The target was a DUF4920 domain-containing protein from an unclassified Fluviicola.

Target sequence: MKKYMIAFAVAAIAIACSAPESDSVQDEKEKLGKSYGPVKVDVSKAISVADMLKDFEGKEGEVEYTIEADISEVCSKAGCWINIDKGNGDTFMVRFKDHFTIPPKTEVGTGAYLHGVAFMDTIPVADLQHFAEDAGKSEEEIAAITEPEFEINFIADGITLKK

Starting binder: DDKEKKRLKKIKIITKYMKKLKEYVDDEEFNDLIDQLEFILKTRKPGDKKRIKRLVLRIYRIVSRNGTPEQKEMMKKLIRLIFNQ

A model of the two together, with the target as the first chain:
């Protein structure tokens, strides 16, 4: 019994064998900057934007995620929104719950960890047609609008910037 | 360049309309969207057309539901200035 307890301690030393790879991961995580928003982001739970987008397929409503992303744009006026890269040449907007902010001079390309919810914004055909009519589009152009538009949104309640 | 001068003049007119639309407001989302649109129009890059449409459409939907007739007419003029040249 006691010798098996000592063997558990030796097994804990075997877990330390990942230390070289932990050093590279620790170095990235040790380069954390400031955190903003009411929720502290648990960076150990972060997934990529690509994995979130894949996991979100076919889901409805608000789905909670913790993600790691690169900031492609920051509102230079107040820092109350950002855009992040989807990885396919497109971006999506992140809004901050209760309008908290990050520094508006945050450098484009800064890495970040975000906690929040993803959801799909759906714009119905009728709204798209009314918009096209008010934009002065022809009856043919308006009638050609037959499908709704979809846009993923993310509302973050916590963000931690990388250095 | 004559193209750049026309763009800057149009942005000044658009900014005046957007400032008037913000006076409507106790809505944080609306103010956020207006500020984002102003930023993107001033810094406009290739590929921003889709993002500009998305922002304008979101603003339009808020004005359509909650705006006065004057604000709705102003929104129509803003849309046409942004998209129809």
């Amino acid at each position: 019994m006691k010798k098996y307890m000592i063997a558990f301690a030796v097994a804990a030393i075997a877990i330390a064998c990942s230390a070289p790879e932990s050093d590279s991961v620790q170095d990235e995580k040790e380069k954390l900057g400031k955190s903003y928003g009411p929720v502290k982001v648990d960076v150990s739970k972060a997934i990529s934007v690509a994995d979130m987008l894949k996991d979100f397929e076919g889901k409805e409503g608000e789905v909670e995620y913790t993600i790691e992303a690169d900031i492609s744009e920051v509102c230079s006026k107040a820092g109350c929104w950002i855009n992040i890269d989807k990885g396919n040449g497109d971006t999506f907007m992140v809004r901050f719950k209760d309008h908290f902010t990050i520094p508006p001079k945050t450098e484009v390309g800064t890495g970040a960890y975000l906690h929040g919810v993803a959801f799909m914004d759906t714009i119905p055909v009728a709204d798209l047609q009314h918009f096209a009519e008010d934009a002065g589009k022809s009856e043919e152009e308006i009638a050609a609008i037959t499908e709704p538009e979809f846009e993923i949104n993310f509302i973050a309640d916590g963000i931690t910037l990388k250095k | 360049d004559d193209k750049e001068k026309k763009r800057l003049k149009k942005i000044k007119i658009i900014t005046k309309y957007m400032k008037k639309l913000k006076e409507y407001v106790d809505d944080e989302e609306f103010n956020d969207l207006i500020d984002q649109l102003e930023f993107i129009l001033k810094t406009r890059k290739p590929g921003d057309k889709k993002r500009i449409k998305r922002l304008v459409l979101r603003i339009y939907r808020i004005v359509s539901r909650n705006g006065t007739p004057e604000q709705k007419e102003m929104m129509k003029k803003l849309i046409r200035l942004i998209f129809n040249q």

All structures and binding effects described here were predicted by computation, and none was measured.

## Variant 1: positions 60 and 61

Y60->F + R61->Q, in the binder's third helix, left predicted affinity about the same as that of the starting design, the first template. Y60 had lain against target H130, F131 and D134, hydrogen-bonding to D134 and the H130 backbone. Phenylalanine, lacking the hydroxyl, kept only the packing with H130 and F131. Q61 exchanged arginine's salt bridges to target D121 and D127 for a hydrogen bond to D127. Binder R65 began pairing with D127, which may have compensated. The template was unchanged.

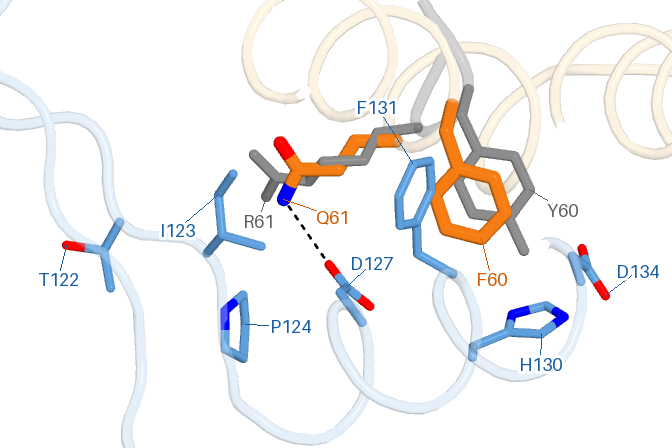
Y60->F and R61->Q near target D127, H130, F131 and D134, with old side chains in gray, new ones in orange and target residues in blue. Throughout, dashed lines are the polar contacts of just the one model drawn; the text counts only contacts that most of the models share.

## Variant 2: position 60

Y60->H was predicted to bind more tightly and became the template. Histidine still rested against target H130 and F131 and hydrogen-bonded to D134, although the bond to the H130 backbone disappeared. Next door, binder R61 lost touch with target I123 and D127. The gain therefore did not come from added contacts. Perhaps a compact polar ring suited this partly aromatic, partly acidic site better than the longer tyrosine.

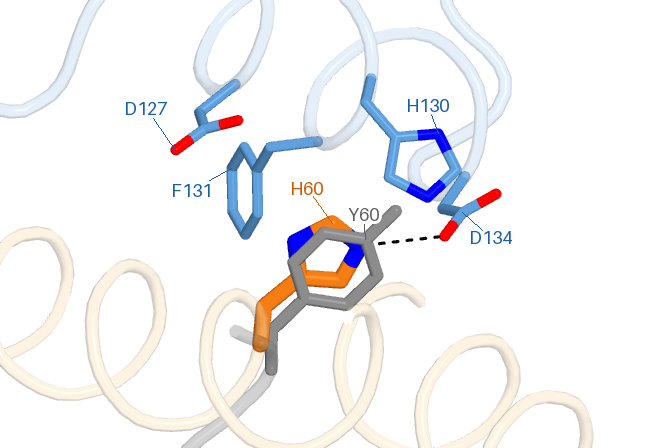
Y60->H with target D127, H130, F131 and D134.

## Variant 3: positions 28 and 84

E28->P + N84->V ranked level with the template and was not kept. In the binder's second helix, E28 had leaned on target H99, which proline only grazed. N84, in the binder's C-terminal tail, had just brushed target A135, and valine found no lasting partner. Both positions appeared peripheral.

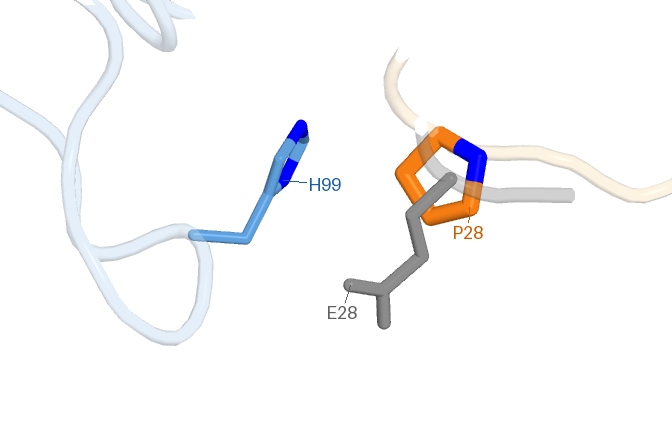
E28->P beside target H99.

## Variant 4: positions 45 and 51

With K45->G + R51->Q, the modelled interaction got weaker, so the template stood. Binder loop position 45 had no persistent target contact as either lysine or glycine. R51, in the third helix, had formed a salt bridge with target E73, whereas neutral glutamine only skimmed target N83 and T91. The lost charge pair was the likelier cause, although this variant alone could not exclude an effect of glycine on the loop.

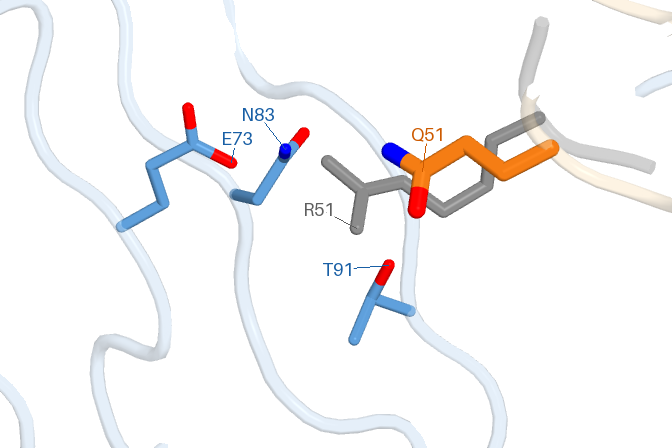
R51->Q with target E73, N83 and T91.

## Variant 5: position 56

V56->L made no appreciable difference to predicted binding and was set aside. Valine and leucine both sat against target F131 from the binder's third helix. That aromatic ring seemed content with either aliphatic neighbor, and the extra carbon reached no new partner.

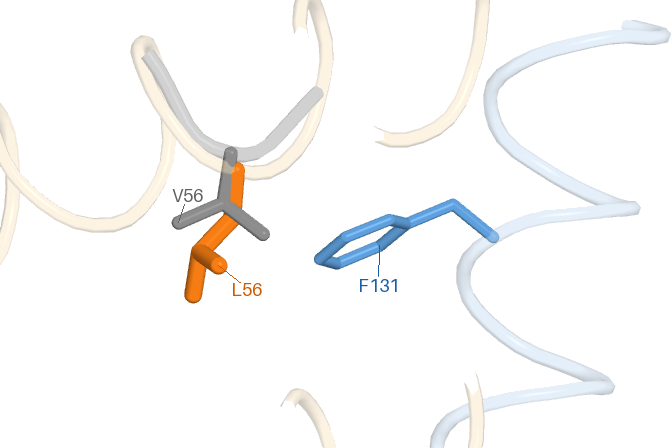
V56->L against target F131.

## Variant 6: position 32

D32->L ranked about the same as the template, which was retained. The aspartate, in the binder's second helix, had hydrogen-bonded to target H99. Leucine could not do so and made only glancing contact with target C80 and R95. Apparently the hydrogen bond was dispensable, and a hydrophobic side chain found little to settle into here.

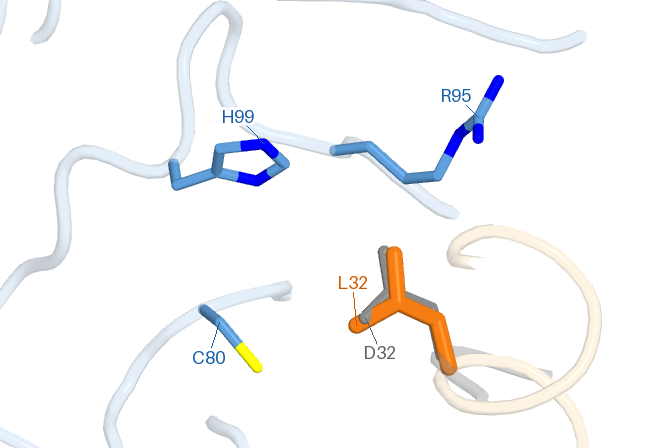
D32->L among target C80, R95 and H99.

## Variant 7: position 51

R51->Q, this time alone, was expected to reduce affinity and was rejected. The salt bridge to target E73 again gave way to faint contacts, now with target N83 and M93. Binder K45 paired with E73 instead, but binder K50 and R54 lost their salt bridges to target D90. The replacement thus carried a predicted cost even without glycine at 45, suggesting that arginine's charge and reach helped hold this end of the helix against the acidic surface.

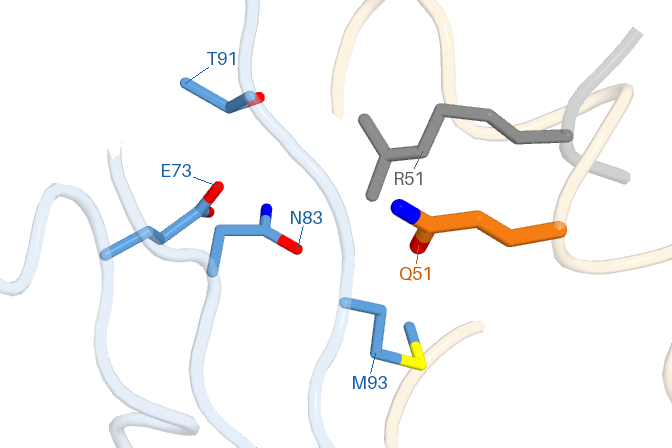
R51->Q with target E73, N83, T91 and M93.

## Variant 8: position 84

N84->M left the modelled interaction essentially unchanged and was not adopted. Asparagine's marginal contact with target A135 vanished, and methionine, like valine earlier, engaged nothing consistently. Elsewhere, the salt bridge from binder K50 to target D90 was lost without an evident penalty. The tail seemed to offer no foothold for a hydrophobic residue.

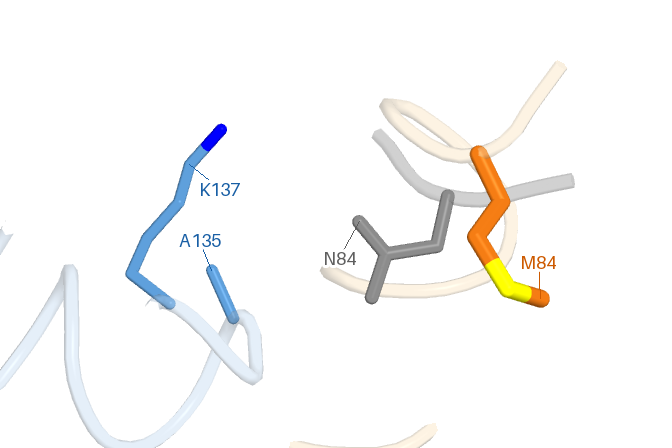
N84->M near target A135 and K137.

## Variant 9: positions 39 and 54

F39->Q + R54->K was expected to enhance affinity, and the pair was carried forward in a new template. F39, in the binder's second helix, had rested against target E73 and W81. Glutamine stayed against W81, also packed with target S76, and hydrogen-bonded to E73, S76 and the backbone of V74 and S76. An amide can both donate and accept hydrogen bonds, so it could satisfy polar groups at this strand-to-loop junction that a phenyl ring could not.

In the third helix, K54 kept arginine's packing against target E151 but lost the salt bridges to D90 and E151. The contacts made Q39 the more plausible source of the gain, but neither replacement was tested alone.

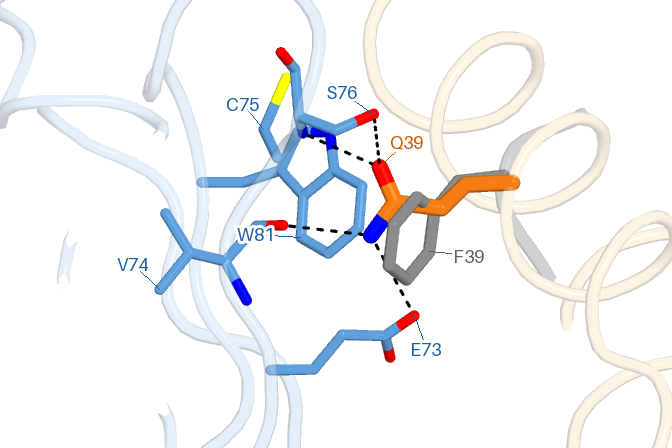
F39->Q with target E73, V74, C75, S76 and W81.

## Variant 10: position 28

E28->Y ranked neither better nor worse, and the template stayed. Tyrosine lay against target H99 much as glutamate had. Offering an aromatic ring to this loop histidine produced no new interaction.

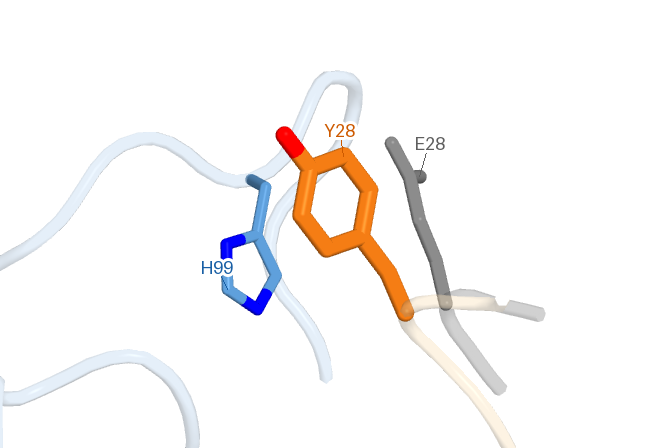
E28->Y beside target H99.

## Variant 11: position 80

R80->A was predicted to bind about as well as the template and was not taken up. From the binder's fourth helix, arginine had hydrogen-bonded to the backbone of target D134 and lain against A135. Alanine was too short to maintain either contact. These interactions at the end of the target's helix probably contributed little, as is common at a solvent-exposed rim.

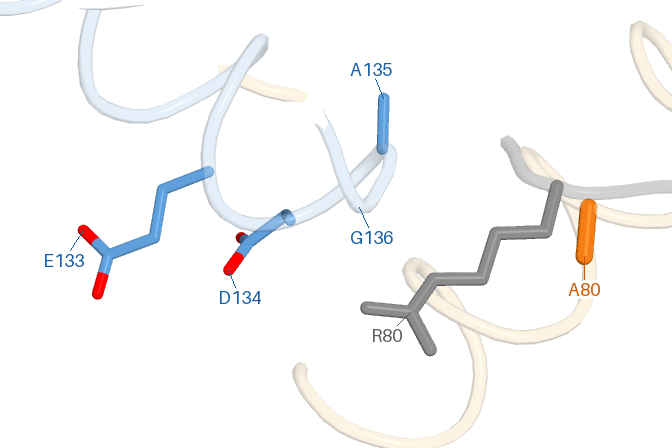
R80->A near target E133, D134, A135 and G136.

## Variant 12: positions 36 and 60

Q36->L + H60->Y ranked worse and was discarded. In the binder's second helix, Q36 had contacted target W81 and hydrogen-bonded to N83. Leucine lay against W81 and M93 but gave up the hydrogen bond. The restored tyrosine made richer contacts than histidine, adding hydrogen bonds to the side chain and backbone of target H130.

The binder's arginines also rearranged. R58 lost its salt bridge to target D121 and approached the like-charged target R95, while R61 displaced R65 as the partner of target D127. The decline agreed with the earlier preference for histidine at 60, but leucine's share could not be separated.

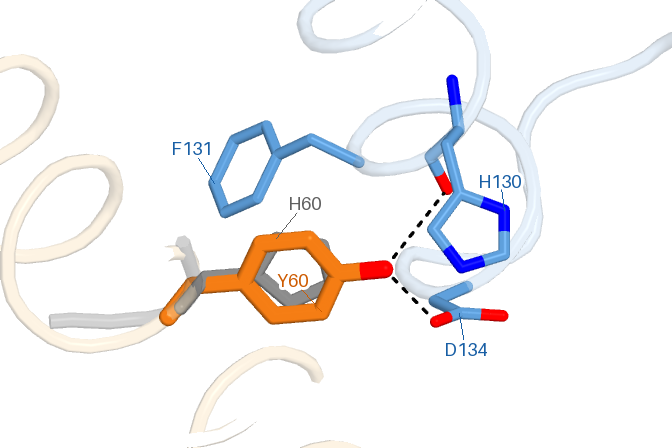
H60->Y with target H130, F131 and D134.

## Variant 13: position 36

For Q36->D, the modelled interaction got weaker, leaving the template in place. Aspartate still touched target W81 and hydrogen-bonded to it, but no longer bonded to N83. Along the same helix, binder E29 lost contact with target R95, and binder D32 with W81. New contacts from binder E28 to target H99 and from binder R61 to target D127 did not make up the difference. A shorter, charged side chain was probably a poor substitute for the amide that had spanned W81 and N83.

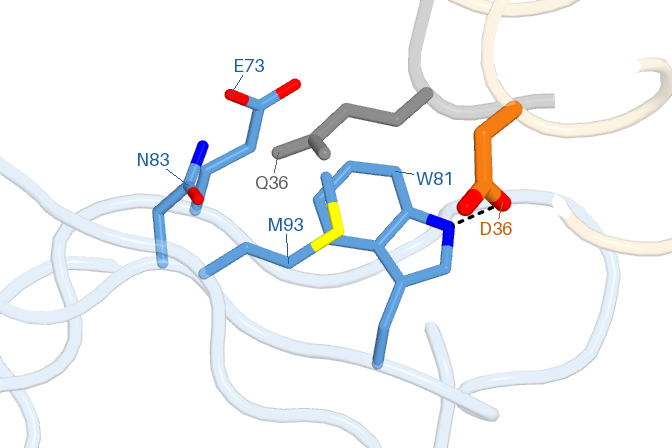
Q36->D among target E73, W81, N83 and M93.

## Variant 14: positions 38 and 60

E38->Q + H60->Y was predicted to bind more weakly and was dropped. Neutralizing E38, in the binder's second helix, removed its salt bridge to target K77, and binder D35 lost its bridge to that lysine too. Tyrosine contacted target H130, F131 and D134 and kept the hydrogen bond to D134, while binder R61 again took over target D127 from R65. Either replacement could have been responsible, since tyrosine had already compared poorly with histidine and E38->Q was never tested alone.

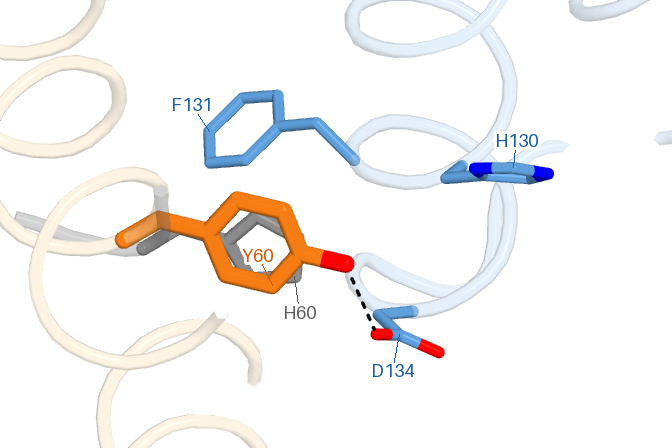
H60->Y against target H130, F131 and D134.

## Variant 15: position 35

D35->N had no clear effect on predicted affinity, so the template was kept. The aspartate's salt bridge to target K77 was lost, and asparagine merely brushed target W81. Binder E38, a turn further along the second helix, was still available to the lysine, which may explain why this charge could be spared.

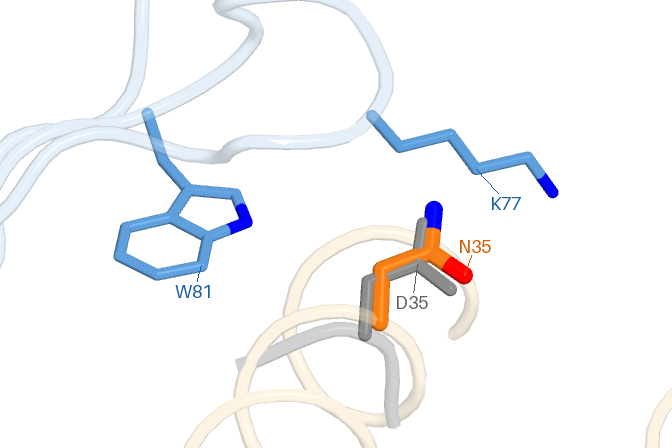
D35->N near target K77 and W81.

## Variant 16: positions 28 and 56

E28->Y + V56->L ranked alongside the template and did not replace it. Y28 lay against target H99 and L56 against target F131, just as the original residues had. Each replacement had been neutral separately, and combining them revealed no hidden benefit.

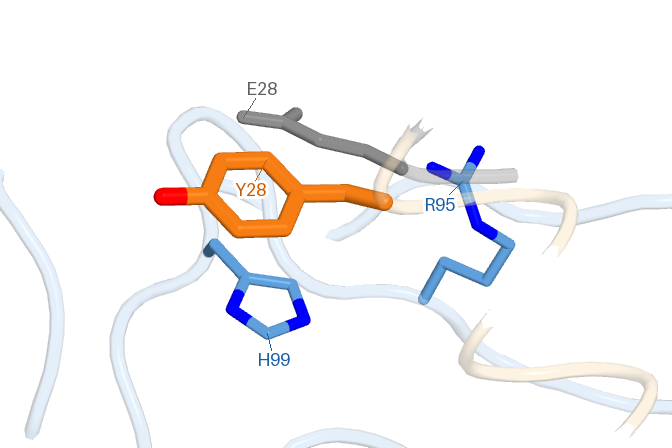
E28->Y with target R95 and H99.

## Variant 17: position 28

E28->P on its own left the modelled interaction much as it was and was not retained. Proline all but lost glutamate's contact with target H99. Its position near the start of the binder's second helix, where proline is most easily accommodated, may explain why it was tolerated.

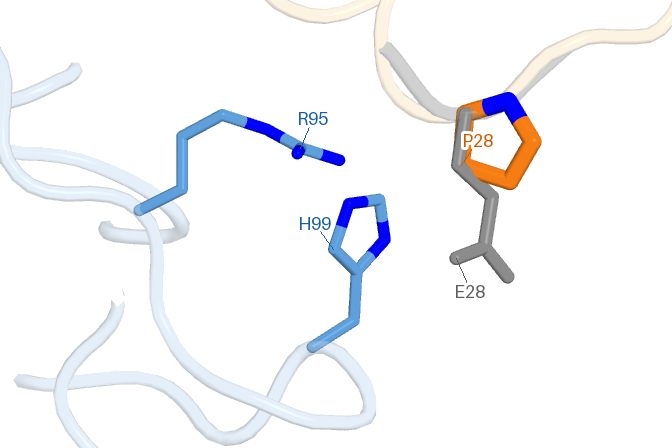
E28->P near target R95 and H99.

## What the predictions favored

The best design overall was variant 9, carrying F39->Q + R54->K + Y60->H. It ranked far better than the starting design, and its interface was predicted with confidence.

Final binder: DDKEKKRLKKIKIITKYMKKLKEYVDDEEFNDLIDQLEQILKTRKPGDKKRIKKLVLRIHRIVSRNGTPEQKEMMKKLIRLIFNQ

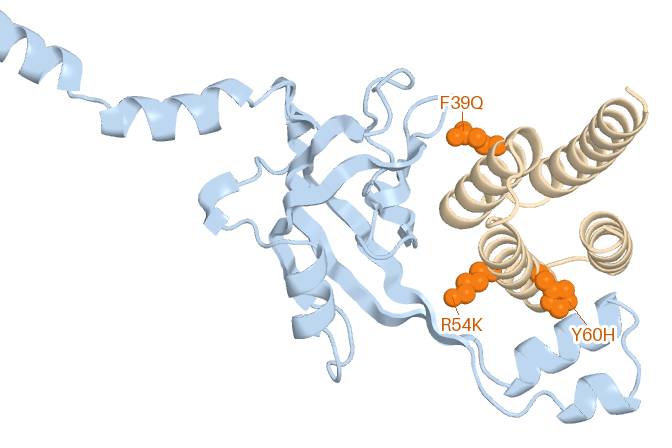
The final complex, with the target in pale blue, the binder in pale orange and side chains that differ from the start as orange spheres.

The predictions favored a hydrophobic cluster around target F131, supplied by binder V56, L57, I79 and F83, with L57 also reaching target I123 and L128. Of these, only position 56 was varied, and it accepted valine or leucine. Beside this cluster, histidine at binder position 60 was preferred to tyrosine against target H130, F131 and D134, even though tyrosine made more contacts.

Around target W81, the models favored neutral amides that could both pack and hydrogen-bond: binder Q36 toward target N83, and binder Q39 toward target E73, V74 and S76, although Q39 was only tested together with K54. The target's acidic residues were met by binder arginines, with R51 at E73, R58 at D121 and E151, R61 at D121 and R65 at D127. R51 had the most direct support. Target K77 was paired with binder D35 and E38, of which D35 could be spared.

The replacements to avoid, on these predictions, were glutamine at 51, aspartate at 36 and a return to tyrosine at 60. Leucine at 36 and glutamine at 38 remained uncertain because each appeared only with that tyrosine. Binder positions 28, 32, 80 and 84 tolerated the replacements tried, and adding hydrophobic side chains at these edges brought no predicted gain in affinity.